Mutational series of a minibinder against an HTH arsR-type domain-containing protein

Target sequence: MSSKAGVRAEQTHATGQAAAAGEASRRAFAAAQRPVPDGAPEPLPEPARAALRLETVMGALSDPLRMHIVRTLLLESEAFDHTCGWFGLDRPKSSLTHHFRALRDAGLIRQRQYGLERRSHVRVDDLEARFPGLLALVADWRE

Starting binder sequence: SEEEYRRIFEEVVRERGVKDPDVLRHARLMLKLLINLIENGAEGTLEEVRRILEEFLEKIRAAYAD

Here is the predicted structure of the unmutated complex.
Amino acid sequence: MSSKAGVRAEQTHATGQAAAAGEASRRAFAAAQRPVPDGAPEPLPEPARAALRLETVMGALSDPLRMHIVRTLLLESEAFDHTCGWFGLDRPKSSLTHHFRALRDAGLIRQRQYGLERRSHVRVDDLEARFPGLLALVADWRE
Amino acid sequence: SEEEYRRIFEEVVRERGVKDPDVLRHARLMLKLLINLIENGAEGTLEEVRRILEEFLEKIRAAYAD
């Protein structure tokens, strides 16, 4: 089960920081992308870059909570990856697990299991290679 | 063309009776993503574009209704 009302409240938290230039946003994403830390586990199952489909990615982004999760990772990340708790979402964990799984299955995020906790980051290089400009549109979406 | 895709989007919104400004704002992003795909070499008929937009609009509306 997901709750859309909470997504709206969480989305307003991350307002207004992006400069208007799409190139600057892409550069910021690349600069924020970090090398895989020593000892990081292998990623959980995900589609290969060549298997990414725009329709699937767009479908995963057709939900305000999943849009918020991806935008928060693009705009606020200061580490290689983040736990579900880092997002500060006031939702049941089972609901959030479903949303993160949908994002992973679409190829928007990569996840790794560190013991009892799972962490996520955006697959920036794969998404920029397959769909140039897509992540900038998502990051600039505040309208 | 981009104008044609925008016209189709407006028709779909009107035909489906979507008035929620949050749903519309989200749906406009989906249109921009679709246009970006086309500008990067994908091709589709106007009917295929319409069908895709109808599907996304319905998904977004359902997500905001809960």

All structures and binding changes were predicted by a computational model rather than measured.

(1) The binder was altered by p.Tyr64Ala, and its predicted grip on the target was greatly loosened relative to the template (the best design so far, here the starting binder). Tyr64, in binder helix 3, had rested against target Pro64, whereas the mutant could not be placed on the target with confidence. Aromatic rings stack well on proline, and the methyl group of alanine was probably too small to substitute.

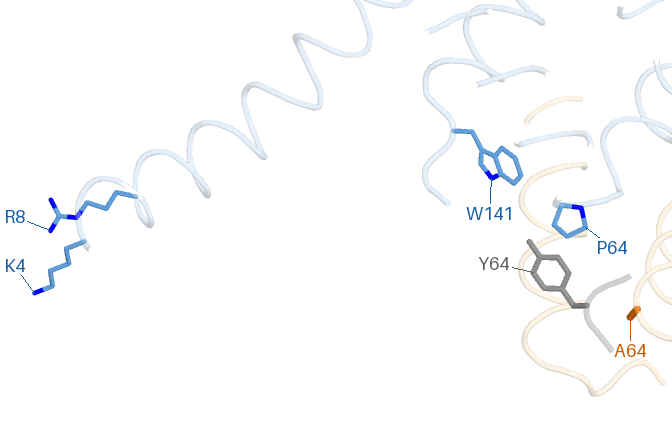
Close-up of p.Tyr64Ala, with the old side chain in gray, the new one in orange, and target Lys4, Arg8, Pro64 and Trp141 in blue. Here and below, any dashes link polar atoms that lie close in one sampled model; the text follows the consensus of the predictions, so the two can differ.

(2) When the binder carried p.Ala63Tyr, its predicted affinity fell. Ala63, in helix 3, had lain against target Asp63, but the tyrosine met target Pro64 instead. Binder His26 lost its contact with target Asp63, and binder Asn36 its hydrogen bond to the backbone of target Pro132. New contacts, including a hydrogen bond from His26 to the backbone of target Ser62, apparently did not compensate, suggesting that the ring disturbed a close fit.

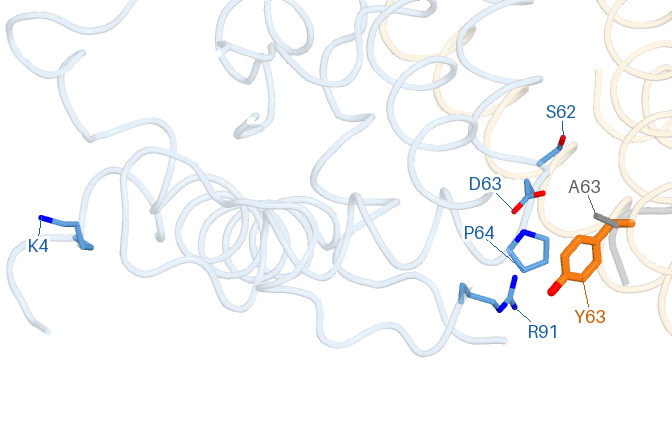
The p.Ala63Tyr site with target Ser62, Asp63 and Pro64.

(3) Incorporating p.Met30Ile reduced the computed affinity. Met30, in binder helix 2, had reached both Met58 and Leu61 on a target helix, while isoleucine touched only Met58. Both side chains are hydrophobic, so the difference probably lay in shape, with the longer, flexible methionine spanning a distance that the β-branched isoleucine could not.

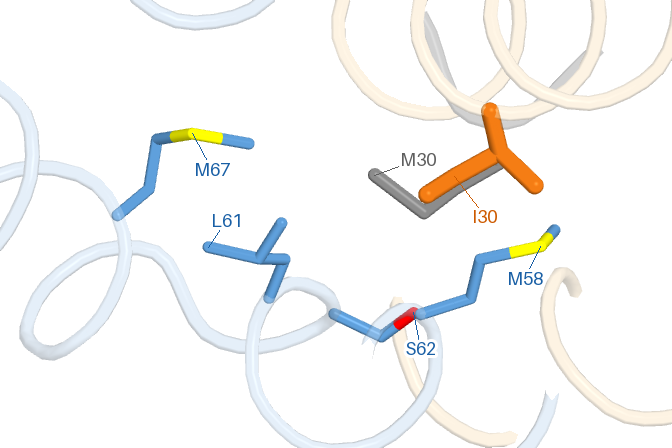
The p.Met30Ile site with target Met58, Leu61, Ser62 and Met67.

(4) In modelled binding, the p.Arg25His/p.Ile60Ser mutant was severely impaired. In the template, Arg25 of helix 2 lay against target Trp141 and Glu143 and shared a backbone hydrogen bond with Trp141, while Ile60 of helix 3 touched target Ser62. No reliable arrangement of the mutant complex emerged. Both mutations shortened an interface side chain, but their contributions could not be separated.

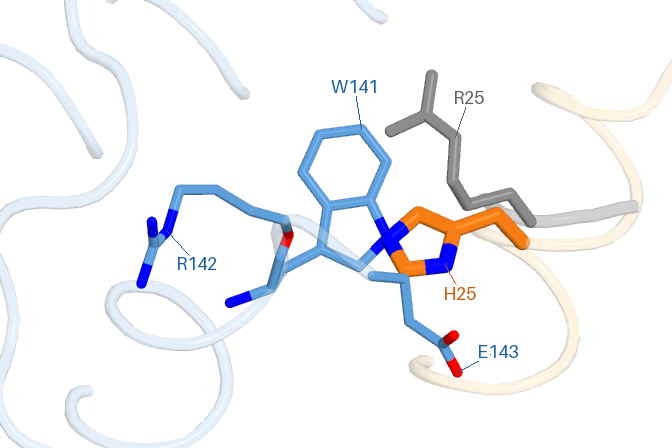
The p.Arg25His site, with the mutant superposed on the template, beside target Trp141, Arg142 and Glu143.

(5) Given p.Tyr64Gln, the model expected sharply diminished binding. The ring that had covered target Pro64 was gone, and the position of the binder became uncertain. Because the longer, polar glutamine failed as alanine had, this site appeared to need a broad nonpolar or aromatic face more than side-chain length alone.

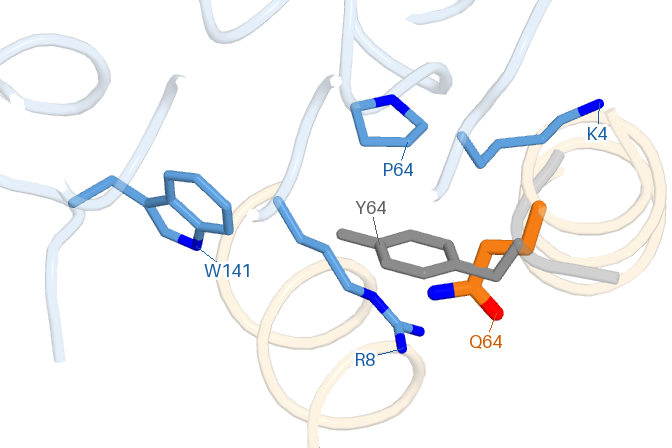
The p.Tyr64Gln mutant superposed on the template, with target Lys4, Arg8, Pro64 and Trp141.

(6) With p.Ala63Ser/p.Tyr64Gln, predicted binding deteriorated steeply versus the template. The original pair had contacted target Asp63 and Pro64, respectively, and the mutant had no well-defined binding mode. Since p.Tyr64Gln alone had produced a large loss, the result said little about whether serine was tolerated at binder position 63.

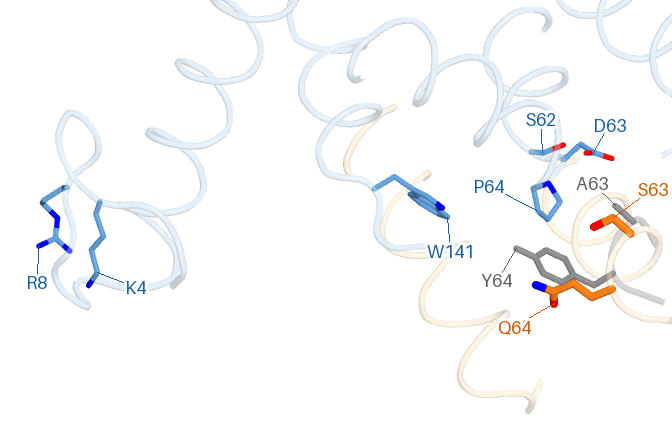
The p.Ala63Ser/p.Tyr64Gln sites with target Ser62, Asp63, Pro64 and Trp141.

(7) The binder was changed by p.His26Ser, which greatly weakened its modelled hold on the target. His26, in helix 2, had formed a hydrogen bond to the backbone of target Leu61 while nestling among target Ser62, Asp63, Pro64, Met67 and Trp141. The mutant could not be docked convincingly. Serine can also form hydrogen bonds, but it was presumably too short to reach that backbone or fill the surrounding space.

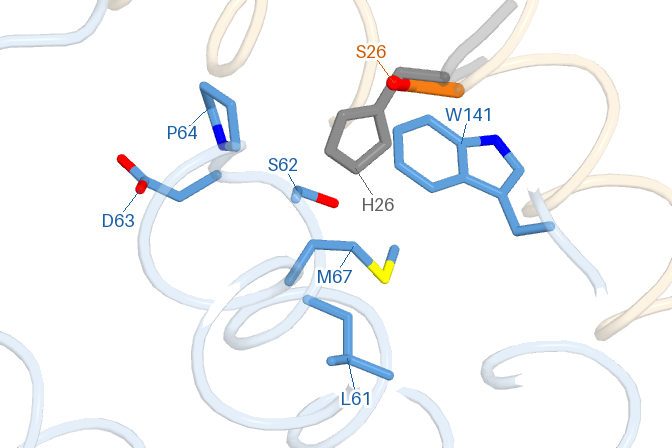
The p.His26Ser mutant superposed on the template, with target Leu61, Ser62, Asp63, Pro64, Met67 and Trp141.

(8) When the binder bore p.Ala63Trp, its computed affinity dropped sharply. The snug contact of alanine with target Asp63 gave way to a complex too uncertain to interpret. Together with the tyrosine mutant, this suggested that there was little room for a ring where helix 3 approached the target loop.

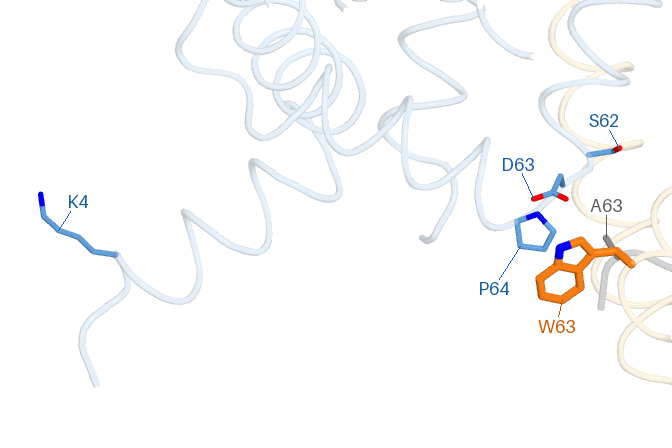
The p.Ala63Trp site with target Lys4, Ser62, Asp63 and Pro64.

(9) Introducing p.Ala63Lys greatly reduced the predicted affinity. Lysine might in principle have paired with target Asp63, which the alanine had touched, but the model found no dependable placement for the mutant. All three large residues tried here had scored below alanine, so small size seemed to matter more than complementary charge.

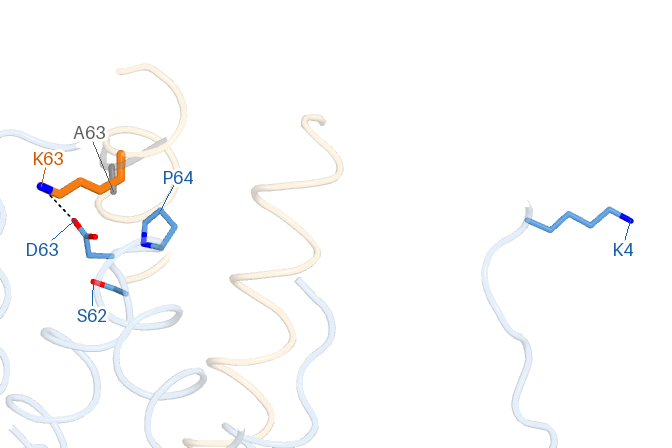
The p.Ala63Lys site with target Lys4, Ser62, Asp63 and Pro64.

(10) In predicted binding, the p.Gly44Tyr mutant was greatly improved, and it became the template. Gly44, in the loop between binder helices 2 and 3, had made no consistent target contact, and the tyrosine only grazed target Leu54. Elsewhere, binder Asn40 gained a hydrogen bond to the backbone of target Pro132, and binder His26 lost contact with target Pro64. These modest changes did not fully explain so large a gain. Replacing the flexible glycine may also have steadied the loop.

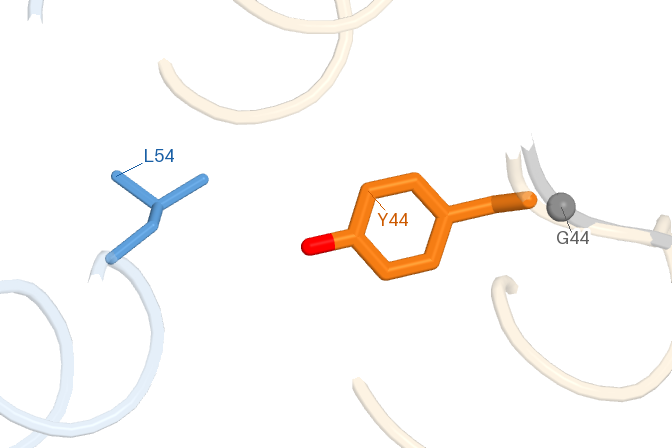
The p.Gly44Tyr site with target Leu54.

(11) Given p.Arg25Trp, the model expected much weaker binding than for the new template. Tryptophan kept the contacts with target Trp141 and Glu143, including the backbone hydrogen bond, and added one with target Arg71. However, binder His26 parted from target Trp141, and binder Leu29 from target Leu137. The bulky indole may have gained its own contact at the expense of more valuable packing along helix 2.

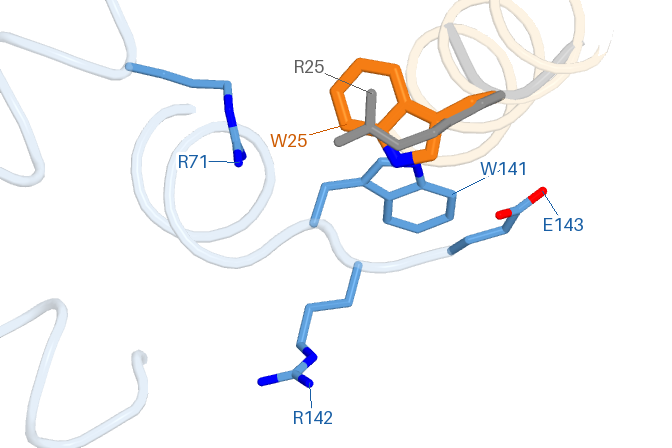
The p.Arg25Trp site, with the template superposed on the mutant, beside target Arg71, Trp141, Arg142 and Glu143.

(12) With p.His26Arg, computed binding deteriorated severely versus the template. His26 had still been hydrogen-bonded to the backbone of target Leu61 and surrounded by target Ser62, Asp63, Met67 and Trp141, whereas the arginine mutant gave no trustworthy complex. As both a shorter and a longer polar residue had fared badly, the compact imidazole ring seemed particularly suited to this niche.

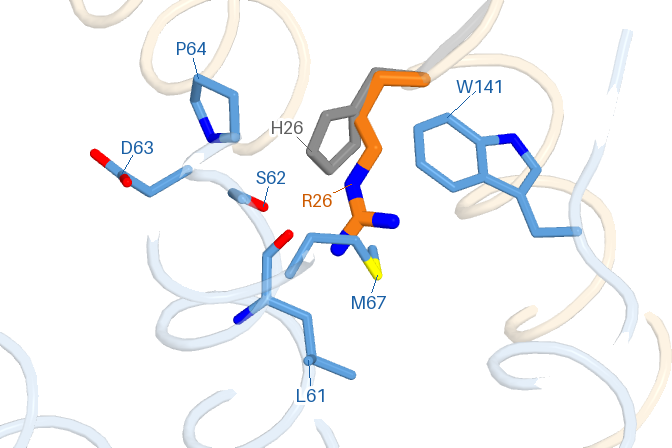
The p.His26Arg mutant superposed on the template, with target Leu61, Ser62, Asp63, Met67 and Trp141.

(13) The binder was altered by p.Leu33Glu/p.Ile60Glu, and its predicted grip became far looser. Leu33, in helix 2, had sat against target Met58, Leu134 and Leu137, and binder Ile60 against target Ser62. How the mutant would meet the target was left unresolved. Burying a carboxylate in the hydrophobic patch at position 33 was a plausible cause, although neither mutation was tested alone.

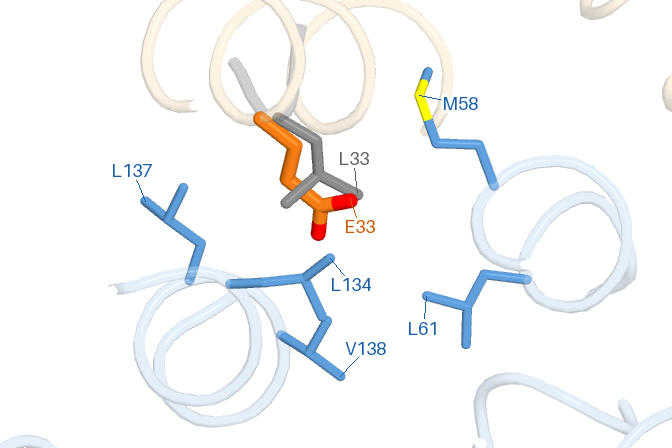
The p.Leu33Glu site, with the mutant superposed on the template, beside target Met58, Leu134 and Leu137.

(14) When the binder carried p.Leu33Ile, its predicted affinity rose, and the mutation joined p.Gly44Tyr in the template. Isoleucine retained target Leu134 and Leu137 but no longer touched Met58. Binder Tyr44 now settled against target Leu54, while binder Arg25 lost its backbone hydrogen bond with target Trp141. The altered branching preserved the hydrophobic character of the site and may have let the binder seat its loop more closely.

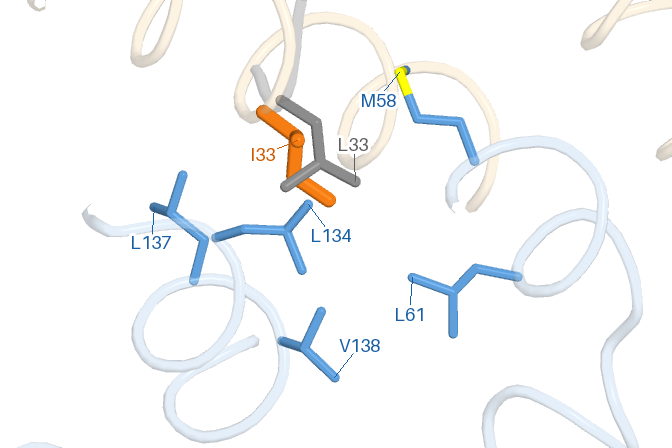
The p.Leu33Ile site with target Met58, Leu61, Leu134, Leu137 and Val138.

(15) Incorporating p.Leu37Ala/p.Phe56Val boosted the modelled affinity, and both mutations were carried forward. Leu37, in helix 2, had contacted target Leu54 and Phe131, whereas alanine merely brushed Leu54. In helix 3, valine kept the contact that Phe56 had made with target Met58. The binder shifted on the target, bringing its Leu34 and Ile52 against Met58 as well. Removing bulk probably allowed the two helices to gather around this methionine, but neither mutation could be credited individually.

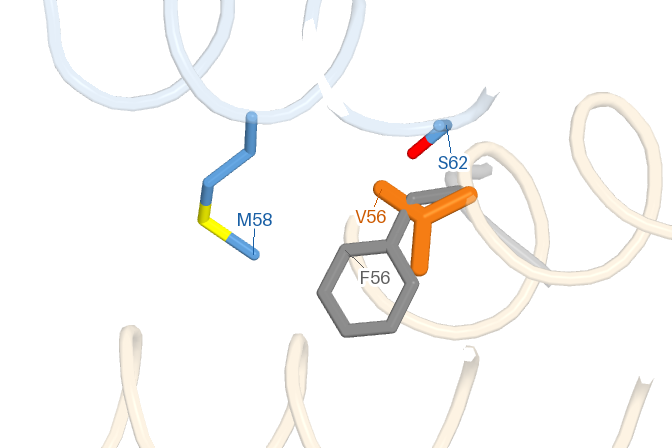
The p.Phe56Val site with target Met58 and Ser62.

(16) In computed binding, the p.Val56Leu mutant was essentially unchanged, and the template kept valine. Both residues contacted target Met58. Binder His26 and Lys59 gained contacts with target Ser62 and Gly59, respectively, but binder Ile52 lost Met58, and binder Glu55 came near the like-charged Glu55 of the target. These gains and losses may have offset one another, leaving either aliphatic residue acceptable.

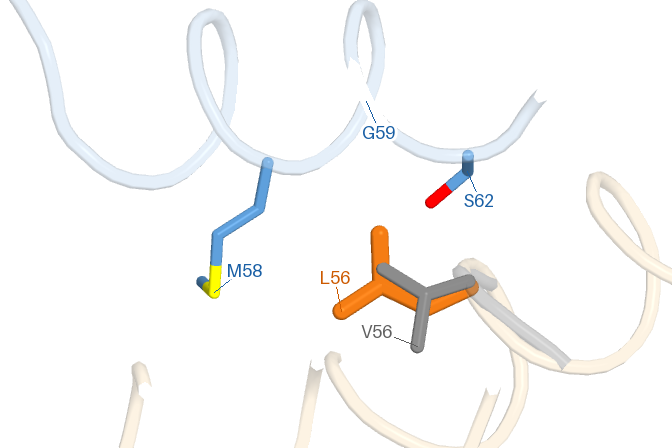
The p.Val56Leu site with target Met58, Gly59 and Ser62.

(17) Given p.Leu34Val, the model expected binding that was about the same, and the template kept leucine. The smaller side chain in helix 2 still reached target Met58, and binder Lys32 gained a contact with target Leu137. Position 34 thus appeared to tolerate a modest loss of size while its hydrophobic contact was preserved.

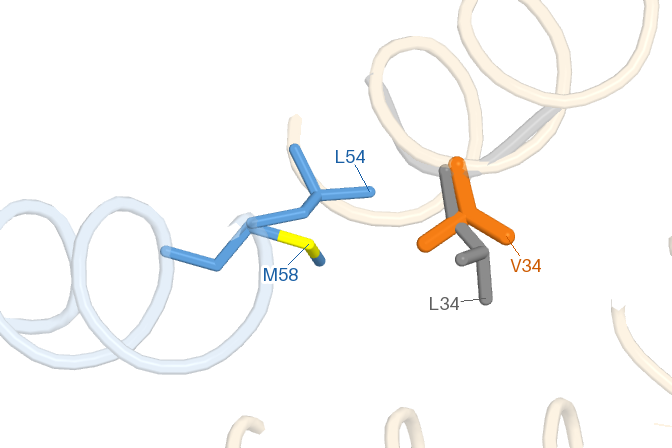
The p.Leu34Val site with target Leu54 and Met58.

The best design overall was mutant 15, which carried p.Leu33Ile/p.Leu37Ala/p.Gly44Tyr/p.Phe56Val and was predicted, with a confidently modelled interface, to bind far better than the starting binder.

Final binder sequence: SEEEYRRIFEEVVRERGVKDPDVLRHARLMLKILINAIENGAEYTLEEVRRILEEVLEKIRAAYAD

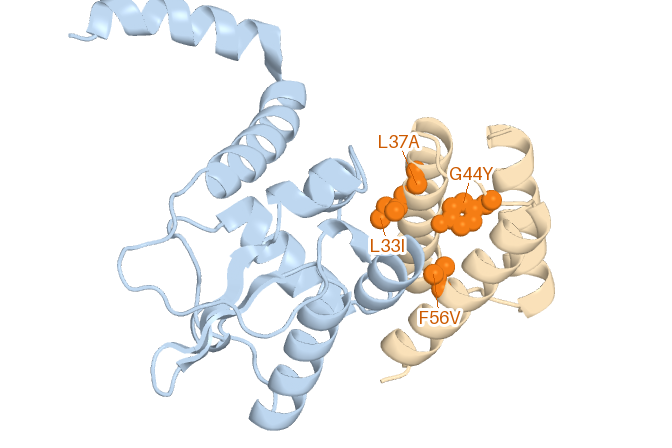
The whole final complex, with the target in pale blue, the binder in pale orange and the side chains that differ from the start as orange spheres.

Taken together, the predictions favored a hydrophobic binder face built from moderately sized side chains. In the final design, binder Met30, Ile33, Leu34, Ile52 and Val56 surrounded target Met58, with Ile33 also covering target Leu134 and Leu137, and Leu29 meeting target Met67, Leu137 and Trp141. Methionine was preferred to isoleucine at position 30, and isoleucine to leucine at 33, while leucine and valine served about equally at 34 and 56. Ala37 and Val56 were favored as a pair over their larger predecessors.

Around this face, the model favored histidine at binder position 26, hydrogen-bonded to the backbone of target Leu61, a small residue at 63 against target Asp63, and tyrosine at 64 over target Pro64. Tyrosine at loop position 44, beside target Leu54, gave the largest predicted gain. Binder Asn36 and Asn40 supplied hydrogen bonds to the backbone of target Pro132, although neither was varied.

The predictions argued against large residues at binder position 63, loss of the ring at 64, serine or arginine at 26, and tryptophan in place of Arg25. Charge at 33, histidine at 25 and polar replacements for Ile60 were also suspect, though only on the evidence of double mutants.